# Designing a minibinder against a MaoC-like domain-containing protein

Our target is a MaoC-like domain-containing protein from Archaea.

Target sequence: MQFFEDFAAGDTHEFGAYDVTESEVLEFAEQYDPQWFHTDPERAESESMYGGVIASGWHTTAMTMRLLVDGFLGDSAALGAKGVDELRWWKPVYPGDTLVVENEVLETTVETDSRGLVEIRTTTRAERESGEVEKVCSFVSYVMFARRDDDAE

Starting minibinder: SRMTAKELIEDFLEKNEGSEDFFNNLAALYVEIASEFSEHGKAFAEFMQKVNKGGLSNEQIYEALKAFAAELQ

Co-folded model of the target and the binder:
Amino acid sequence: MQFFEDFAAGDTHEFGAYDVTESEVLEFAEQYDPQWFHTDPERAESESMYGGVIASGWHTTAMTMRLLVDGFLGDSAALGAKGVDELRWWKPVYPGDTLVVENEVLETTVETDSRGLVEIRTTTRAERESGEVEKVCSFVSYVMFARRDDDAE
Amino acid sequence: SRMTAKELIEDFLEKNEGSEDFFNNLAALYVEIASEFSEHGKAFAEFMQKVNKGGLSNEQIYEALKAFAAELQ
Repeated sequence: MQFFEDFAAGDTHEFGAYDVTESEVLEFAEQYDPQWFHTDPERAESESMYGGVIASGWHTTAMTMRLLVDGFLGDSAALGAKGVDELRWWKPVYPGDTLVVENEVLETTVETDSRGLVEIRTTTRAERESGEVEKVCSFVSYVMFARRDDDAE
Repeated sequence: SRMTAKELIEDFLEKNEGSEDFFNNLAALYVEIASEFSEHGKAFAEFMQKVNKGGLSNEQIYEALKAFAAELQ
């Protein structure tokens, strides 16, 4: 389990993988972002600049969050996040892509005797079926972690 | 005075080489070309679909776009 003291500026950590499927792209978009290039495969293939449906940027962010939980936050003393800055969607995510995530710790700050704040840059990369790897999403998050209790076991 | 599609693409290439926003700015260029130059819009859409399906890096797209522009009038 990782506590606030286990993080240092410049630390990096990678997590993965997440296989993107067409069915989940369509399902997410129909509920949350029903633009035609996210929901209509035939039209997206024939009429869009993308040549097929792409995941909503919000869906890419959600898949990133799943990787963060599975690879990082789920085995940590995280207390929640204060928010995100600089959310960017750099390139599309396609069905058939495999997502991986890299964290870089930018800064750590003691907030109280019991918690600290870790500023983390998260970058999501998609490996295309062709083998090419592209940056698709990035943001900076502000995550609170519990501090170690020196008397704890 | 209005720039030609070729001139818009060439101006884009000059201003966006190496930019982290290259792809997003390219998407904006596509919308401009498609809205202003209907004949070139179809060709540019086909170019965009090809580079997107090919998984090209921004640098590879830059070189492909340069070749595409060279063949326009």

All the structures and binding outcomes that follow are computed, and none has been measured.

## Helix 3 and its neighbours

We begin with two mutations in the binder, N52R on helix 3 and Q60R on helix 4. Their predicted effect on binding is about neutral. N52 hydrogen-bonds to the backbone of target M49. Arginine keeps that bond and lays its longer side chain against target M49, Y50 and G51. Position 60, which has no steady partner as glutamine, gains a salt bridge to target E132. Meanwhile, binder Q49 loses its hydrogen bond to the backbone of target S48, so perhaps the gains and losses cancel. We stay with the starting design.

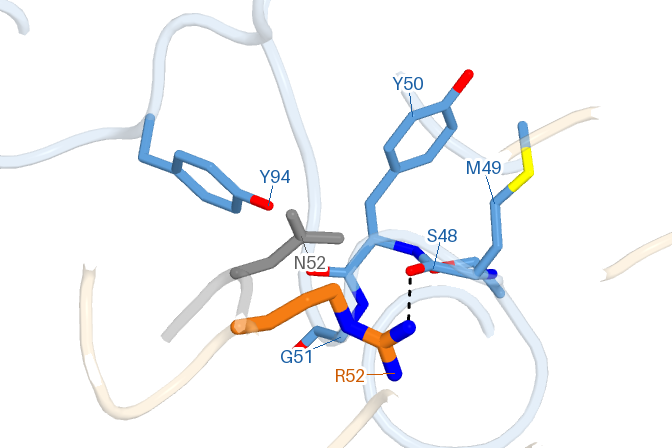
Binder mutation N52R near target S48, M49, Y50, G51 and Y94, with the old side chain in gray, the new one in orange and the target's residues in blue. Only one of the repeated predictions is pictured each time, with dashes for its possible hydrogen bonds; the text goes by what most predictions agree on, which may be fewer bonds.

Carrying A27F and N58W, the binder is predicted to be weaker than the starting design. A27, on helix 2, rests against target M49, and N58, on helix 4, hydrogen-bonds to target K91. With large aromatic rings at both positions, the binder cannot be placed reliably on the target. Crowding at 27 and a lost hydrogen bond at 58 are both plausible causes, and we keep neither mutation.

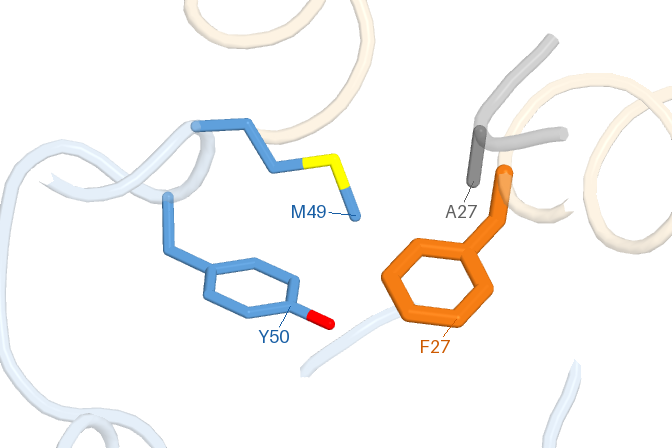
Binder mutation A27F beside target M49 and Y50.

If we build in A45L and G54P, the target is expected to find the binder a tighter partner. A45, on helix 3, makes no steady contact, whereas leucine reaches target E47, probably meeting the hydrocarbon part of its side chain. In the loop after that helix, G54 brushes target S130 and E132, and proline brushes only S130. Leucine may add useful packing and proline may stiffen the loop, but we cannot divide the credit. Both go forward in the best design so far.

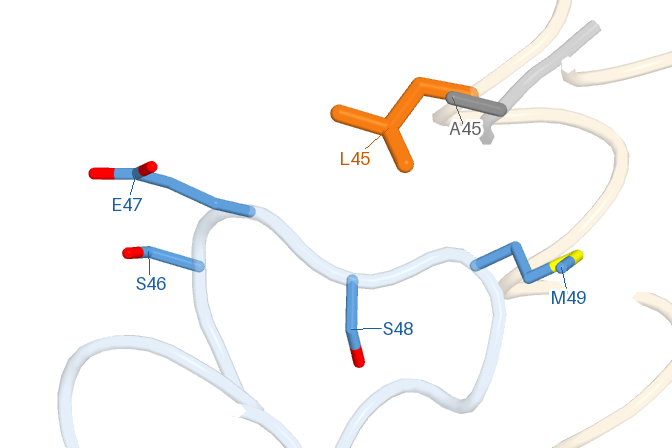
Binder mutation A45L alongside target S46, E47, S48 and M49.

Together, the D21R and Q49E mutations severely compromise predicted affinity. In the best design so far, loop residue D21 forms a salt bridge with target R88. Q49, on helix 3, hydrogen-bonds to the backbone of target E45 and S48 while lying against target M49 and G51. The variant has no dependable binding pose, and chemistry makes both mutations suspect. Arginine at 21 would face another positive charge, and glutamate at 49 lacks the amide hydrogens that glutamine can donate to backbone carbonyls. We drop the pair.

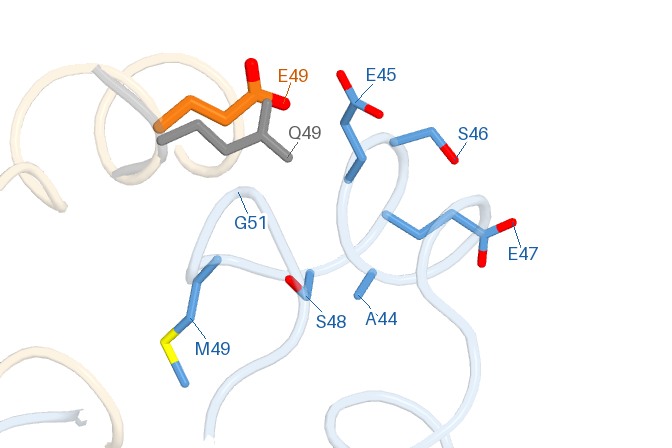
Binder mutation Q49E, with the variant laid onto the earlier design's pose, near target A44 through M49 and G51.

Next is L45H, back on helix 3, and its computed effect is roughly neutral. Histidine sits against target E47, as leucine does. Other contacts appear: binder F23 touches target M49, the backbone of binder N52 bonds to target Y94, and binder N58 leans on target K91. These bring no clear advantage. Position 45 seems to accept either side chain, and we keep leucine.

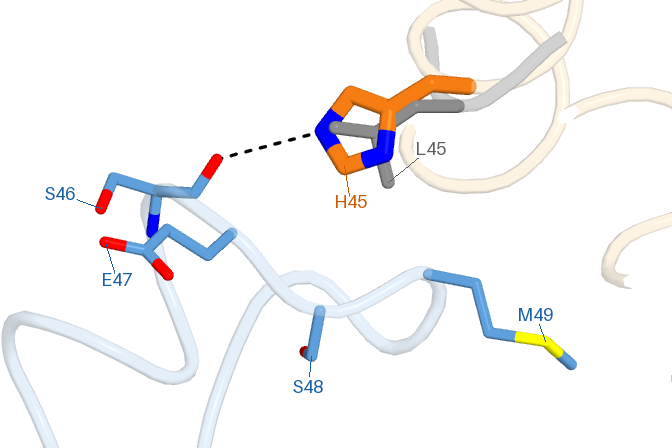
Binder mutation L45H next to target S46, E47, S48 and M49.

## Helix 2 and the loop before it

With F23E, the binder is predicted to be far weaker than the best design so far. F23, on helix 2, nestles against target Y50, K91 and P92, which offer two rings and the hydrocarbon stem of a lysine. With glutamate, no reliable complex emerges. The likely reason is that we have removed a broad nonpolar surface and added a charge that is costly to bury, even near a lysine. Phenylalanine stays.

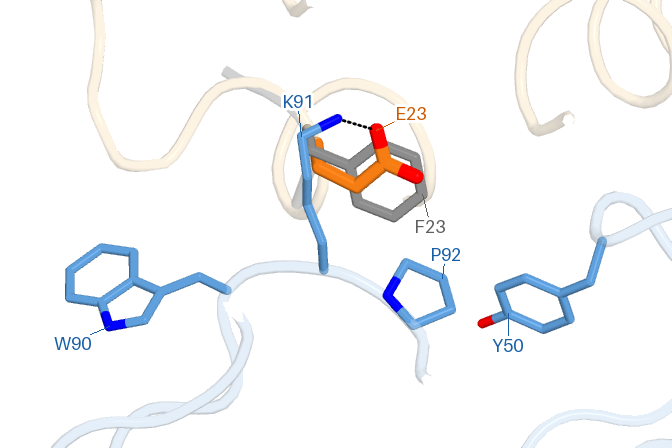
Binder mutation F23E among target Y50, W90, K91 and P92.

If we introduce N24D and Y30L, both on helix 2, the model gives the target a much looser partner. N24 hydrogen-bonds to the backbone of target W89, and Y30 lies against target M49. The variant finds no convincing position on the target. Aspartate cannot donate a hydrogen bond as asparagine can, and leucine has less reach than tyrosine. Either could matter, and both are set aside.

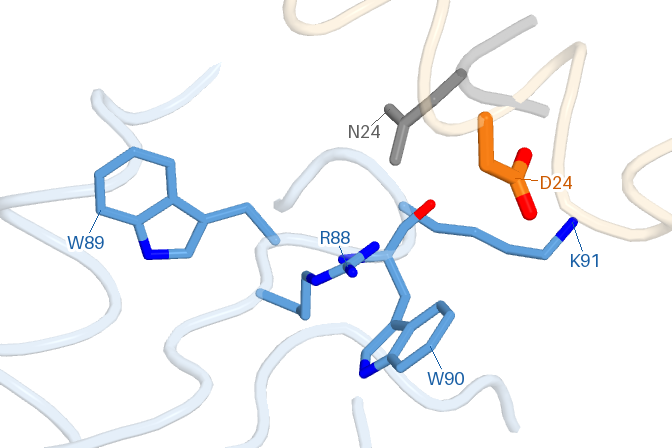
Binder mutation N24D beside target R88, W89, W90 and K91.

The F23A mutation sharply lowers predicted affinity. Alanine removes the ring that meets target Y50, K91 and P92, and again the binder has no trustworthy pose. This time we have added no charge, which suggests that losing the ring is enough to explain the glutamate result too. We keep F23.

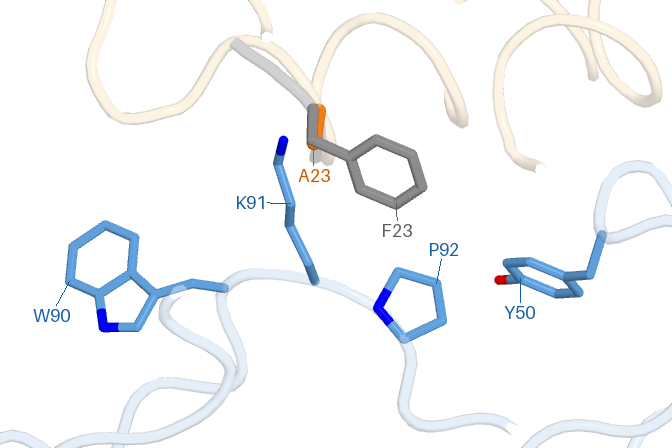
Binder mutation F23A with target Y50, W90, K91 and P92.

Now take F23Y, whose predicted effect is favorable. Tyrosine stays against target K91 and P92, although the contact with target Y50 drops away. Its hydroxyl makes no new hydrogen bond to the target, so the contacts do not explain the gain. Taken together, the substitutions here suggest that this site wants an aromatic ring. Y23 joins the best design so far.

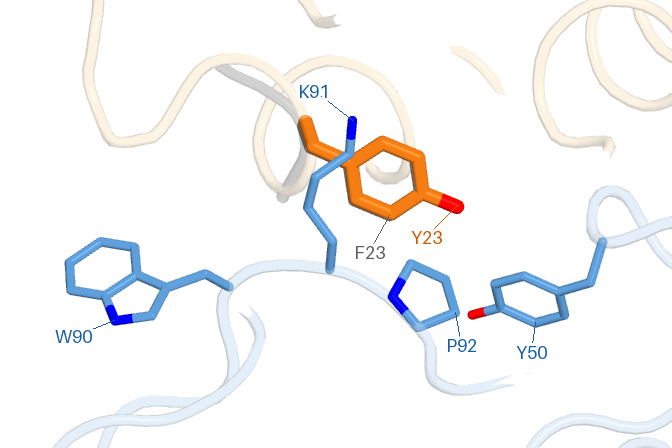
Binder mutation F23Y near target Y50, W90, K91 and P92.

Carrying Y30L as its only new mutation, the binder is expected to be far weaker. Tyrosine rests on target M49, while the leucine variant cannot be placed with any certainty. Methionine often pairs well with aromatic rings, and a shorter, branched side chain may be a poor substitute. This mutation could account for the earlier loss with N24D and Y30L, so the effect of N24D itself remains unknown. We retain Y30.

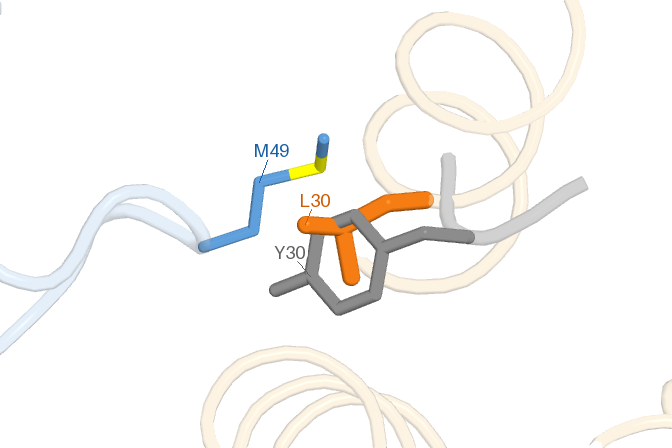
Binder mutation Y30L beside target M49.

If we put E20S into the loop before helix 2, the target is predicted to hold the binder more loosely. E20 lies against target W90 and forms a salt bridge with target K135. Serine still touches the tryptophan, but it is short and uncharged, and the salt bridge disappears. That points to the charge pair as the useful feature, and E20 stays.

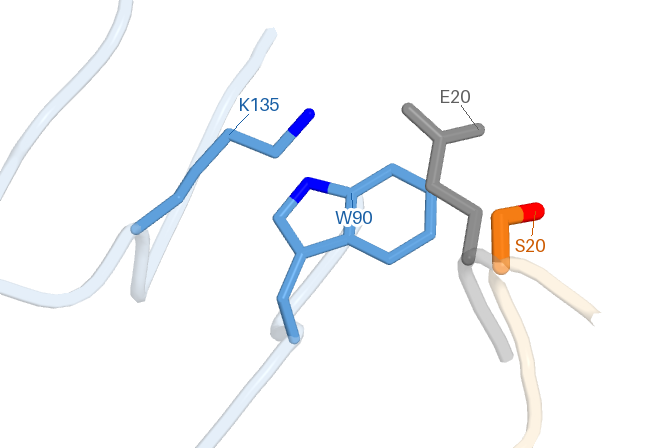
Binder mutation E20S with target W90 and K135.

## Around the target's M49 and K91 loops

The N52S mutation, on helix 3, boosts predicted affinity. In the best design so far, N52 hydrogen-bonds to the backbone of target M49 and touches target Y50. Serine gives up the bond but keeps the Y50 contact, and its binder neighbour K53 now settles against target Y94. That local rearrangement may be worth more than the lost bond. We carry S52 forward.

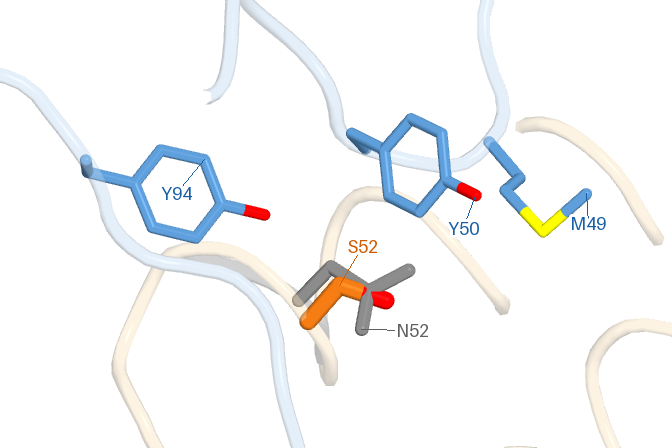
Binder mutation N52S near target M49, Y50 and Y94.

Then come N24Q and Q60K, with a computed effect that is unfavorable for binding. On helix 2, glutamine preserves asparagine's bond to the backbone of target W89, adds a hydrogen bond to target R88 and touches target W90. On helix 4, lysine grazes target E132, where Q60 has no steady contact. Binder Q49 and S52 also gain hydrogen bonds through their backbones, to target M49 and Y94 respectively, while binder K53 comes off Y94. The interface looks richer, so the contacts do not readily explain the result. We keep neither mutation.

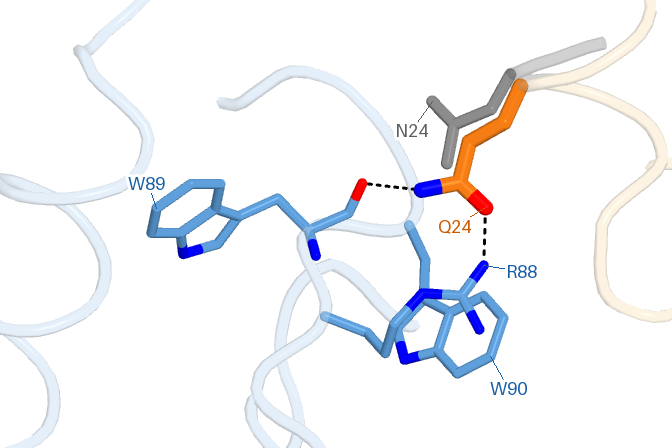
Binder mutation N24Q alongside target R88, W89 and W90.

With A67I, predicted binding is little different from that of the best design so far. Position 67 is on helix 4, and neither alanine nor isoleucine makes lasting contact with the target. The extra hydrophobic bulk apparently has nothing to offer the interface, so we leave alanine in place.

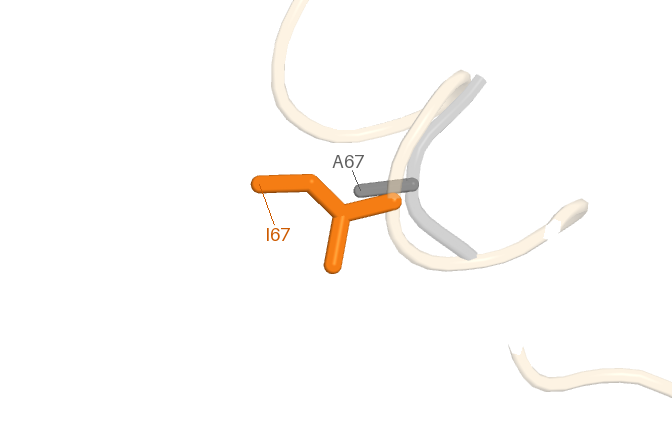
Binder mutation A67I, with no target residue close enough to be drawn.

If we make S52T, the target is expected to find the binder a looser partner. Threonine restores the hydrogen bond to the backbone of target M49, but it loses serine's contact with target Y50, and binder K53 leaves target Y94. The added methyl group may disturb the arrangement that serine allows. As with asparagine, having that backbone bond does not mean a better prediction. Serine stays.

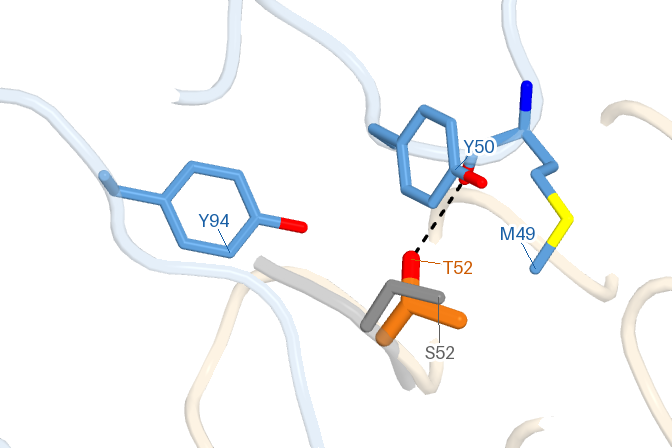
Binder mutation S52T beside target M49, Y50 and Y94.

The N58Q mutation, on helix 4, greatly reduces modelled affinity. Asparagine hydrogen-bonds to target K91, while glutamine, the same amide on a chain one carbon longer, finds no steady partner. The backbone of binder L56 also loses its bond to K91, and binder K53 parts from target Y94. A new contact between binder P54 and target R128 does not compensate. Holding K91 seems to demand precise geometry, and we keep N58.

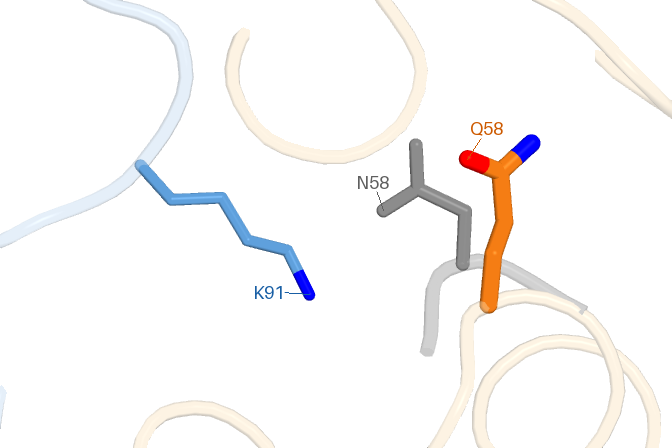
Binder mutation N58Q next to target K91.

For S52A with L56P, the predicted effect is unfavorable. Alanine trades serine's contact with target Y50 for one with target M49, and its backbone bonds to target Y94. In the loop, proline has no backbone NH to donate, which may be why the bond from position 56 to target K91 gives way to glancing contacts with target K91 and E134. Binder P54 now meets target Y94 and R128, while binder K53 loses Y94. We cannot assign the loss to either mutation alone, and we discard both.

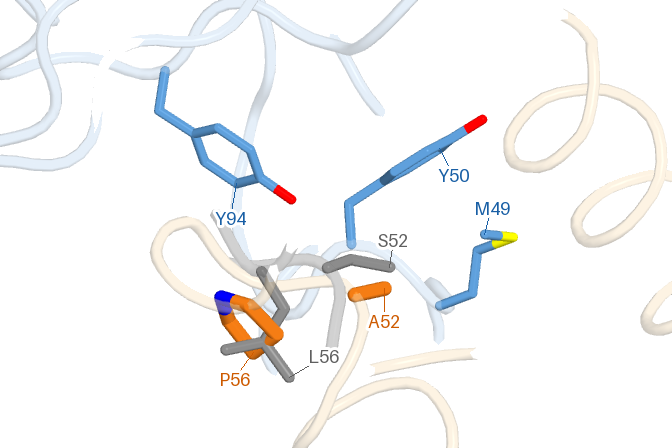
Binder mutations S52A and L56P, with target M49, Y50 and Y94.

Carrying A27Q and A34S, both on helix 2, the binder is predicted to be stronger than the best design so far. Glutamine keeps alanine's contact with target M49 and adds a hydrogen bond to target Y50, while binder N24 gains a bond to target R88. Position 34 has no steady target contact before or after. A flexible, polar side chain at 27 is therefore the more visible explanation, though we cannot exclude an indirect contribution from S34. We keep both.

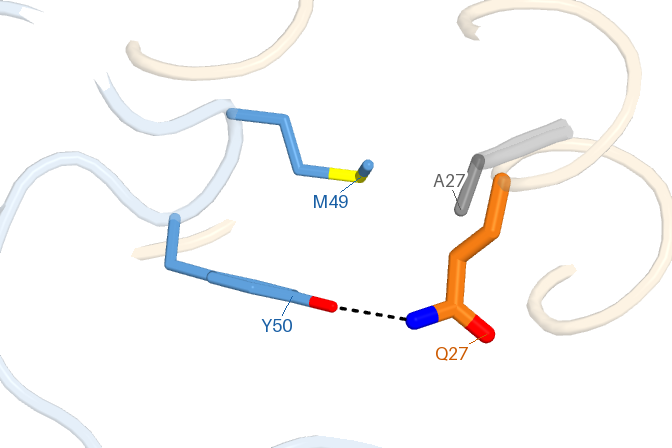
Binder mutation A27Q beside target M49 and Y50.

## The interface as a whole

The best design overall carries F23Y, A27Q, A34S, A45L, N52S and G54P. It is predicted to bind far better than the starting design, and its interface is modelled with confidence.

Final sequence: SRMTAKELIEDFLEKNEGSEDFYNNLQALYVEISSEFSEHGKAFLEFMQKVSKPGLSNEQIYEALKAFAAELQ

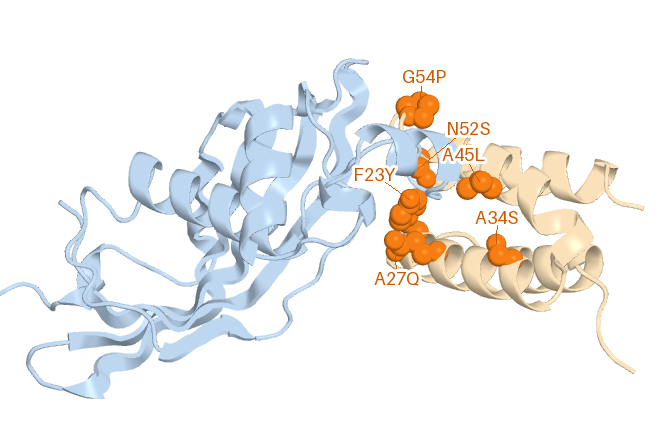
The whole final complex, with the target in pale blue, the binder in pale orange and the side chains that differ from the start as orange spheres.

So what does this target want from a binder? On helix 2, the predictions favor aromatic rings: tyrosine at 23 against target K91 and P92, and tyrosine at 30 against target M49, which binder M48 also touches. They favor glutamate at 20 for target K135 and the short amide of asparagine at 58 for target K91, accompanied by a backbone bond from binder L56. At 52 they prefer serine, which meets target Y50 while binder K53 rests on target Y94.

Other preferences are less certain because they come from paired mutations. These include aspartate at 21 facing target R88, asparagine at 24 and glutamine at 49 bonding to the target's backbone, and glutamine at 27 reaching target Y50. Leucine at 45 is favored in company with proline at 54, and histidine does about as well against target E47.

The predictions argue against removing either aromatic ring, giving up the charge at 20, branching the side chain at 52 or lengthening the amide at 58. They also caution against adding contacts for their own sake, favoring side chains whose length and chemistry fit the target's M49 and K91 loops.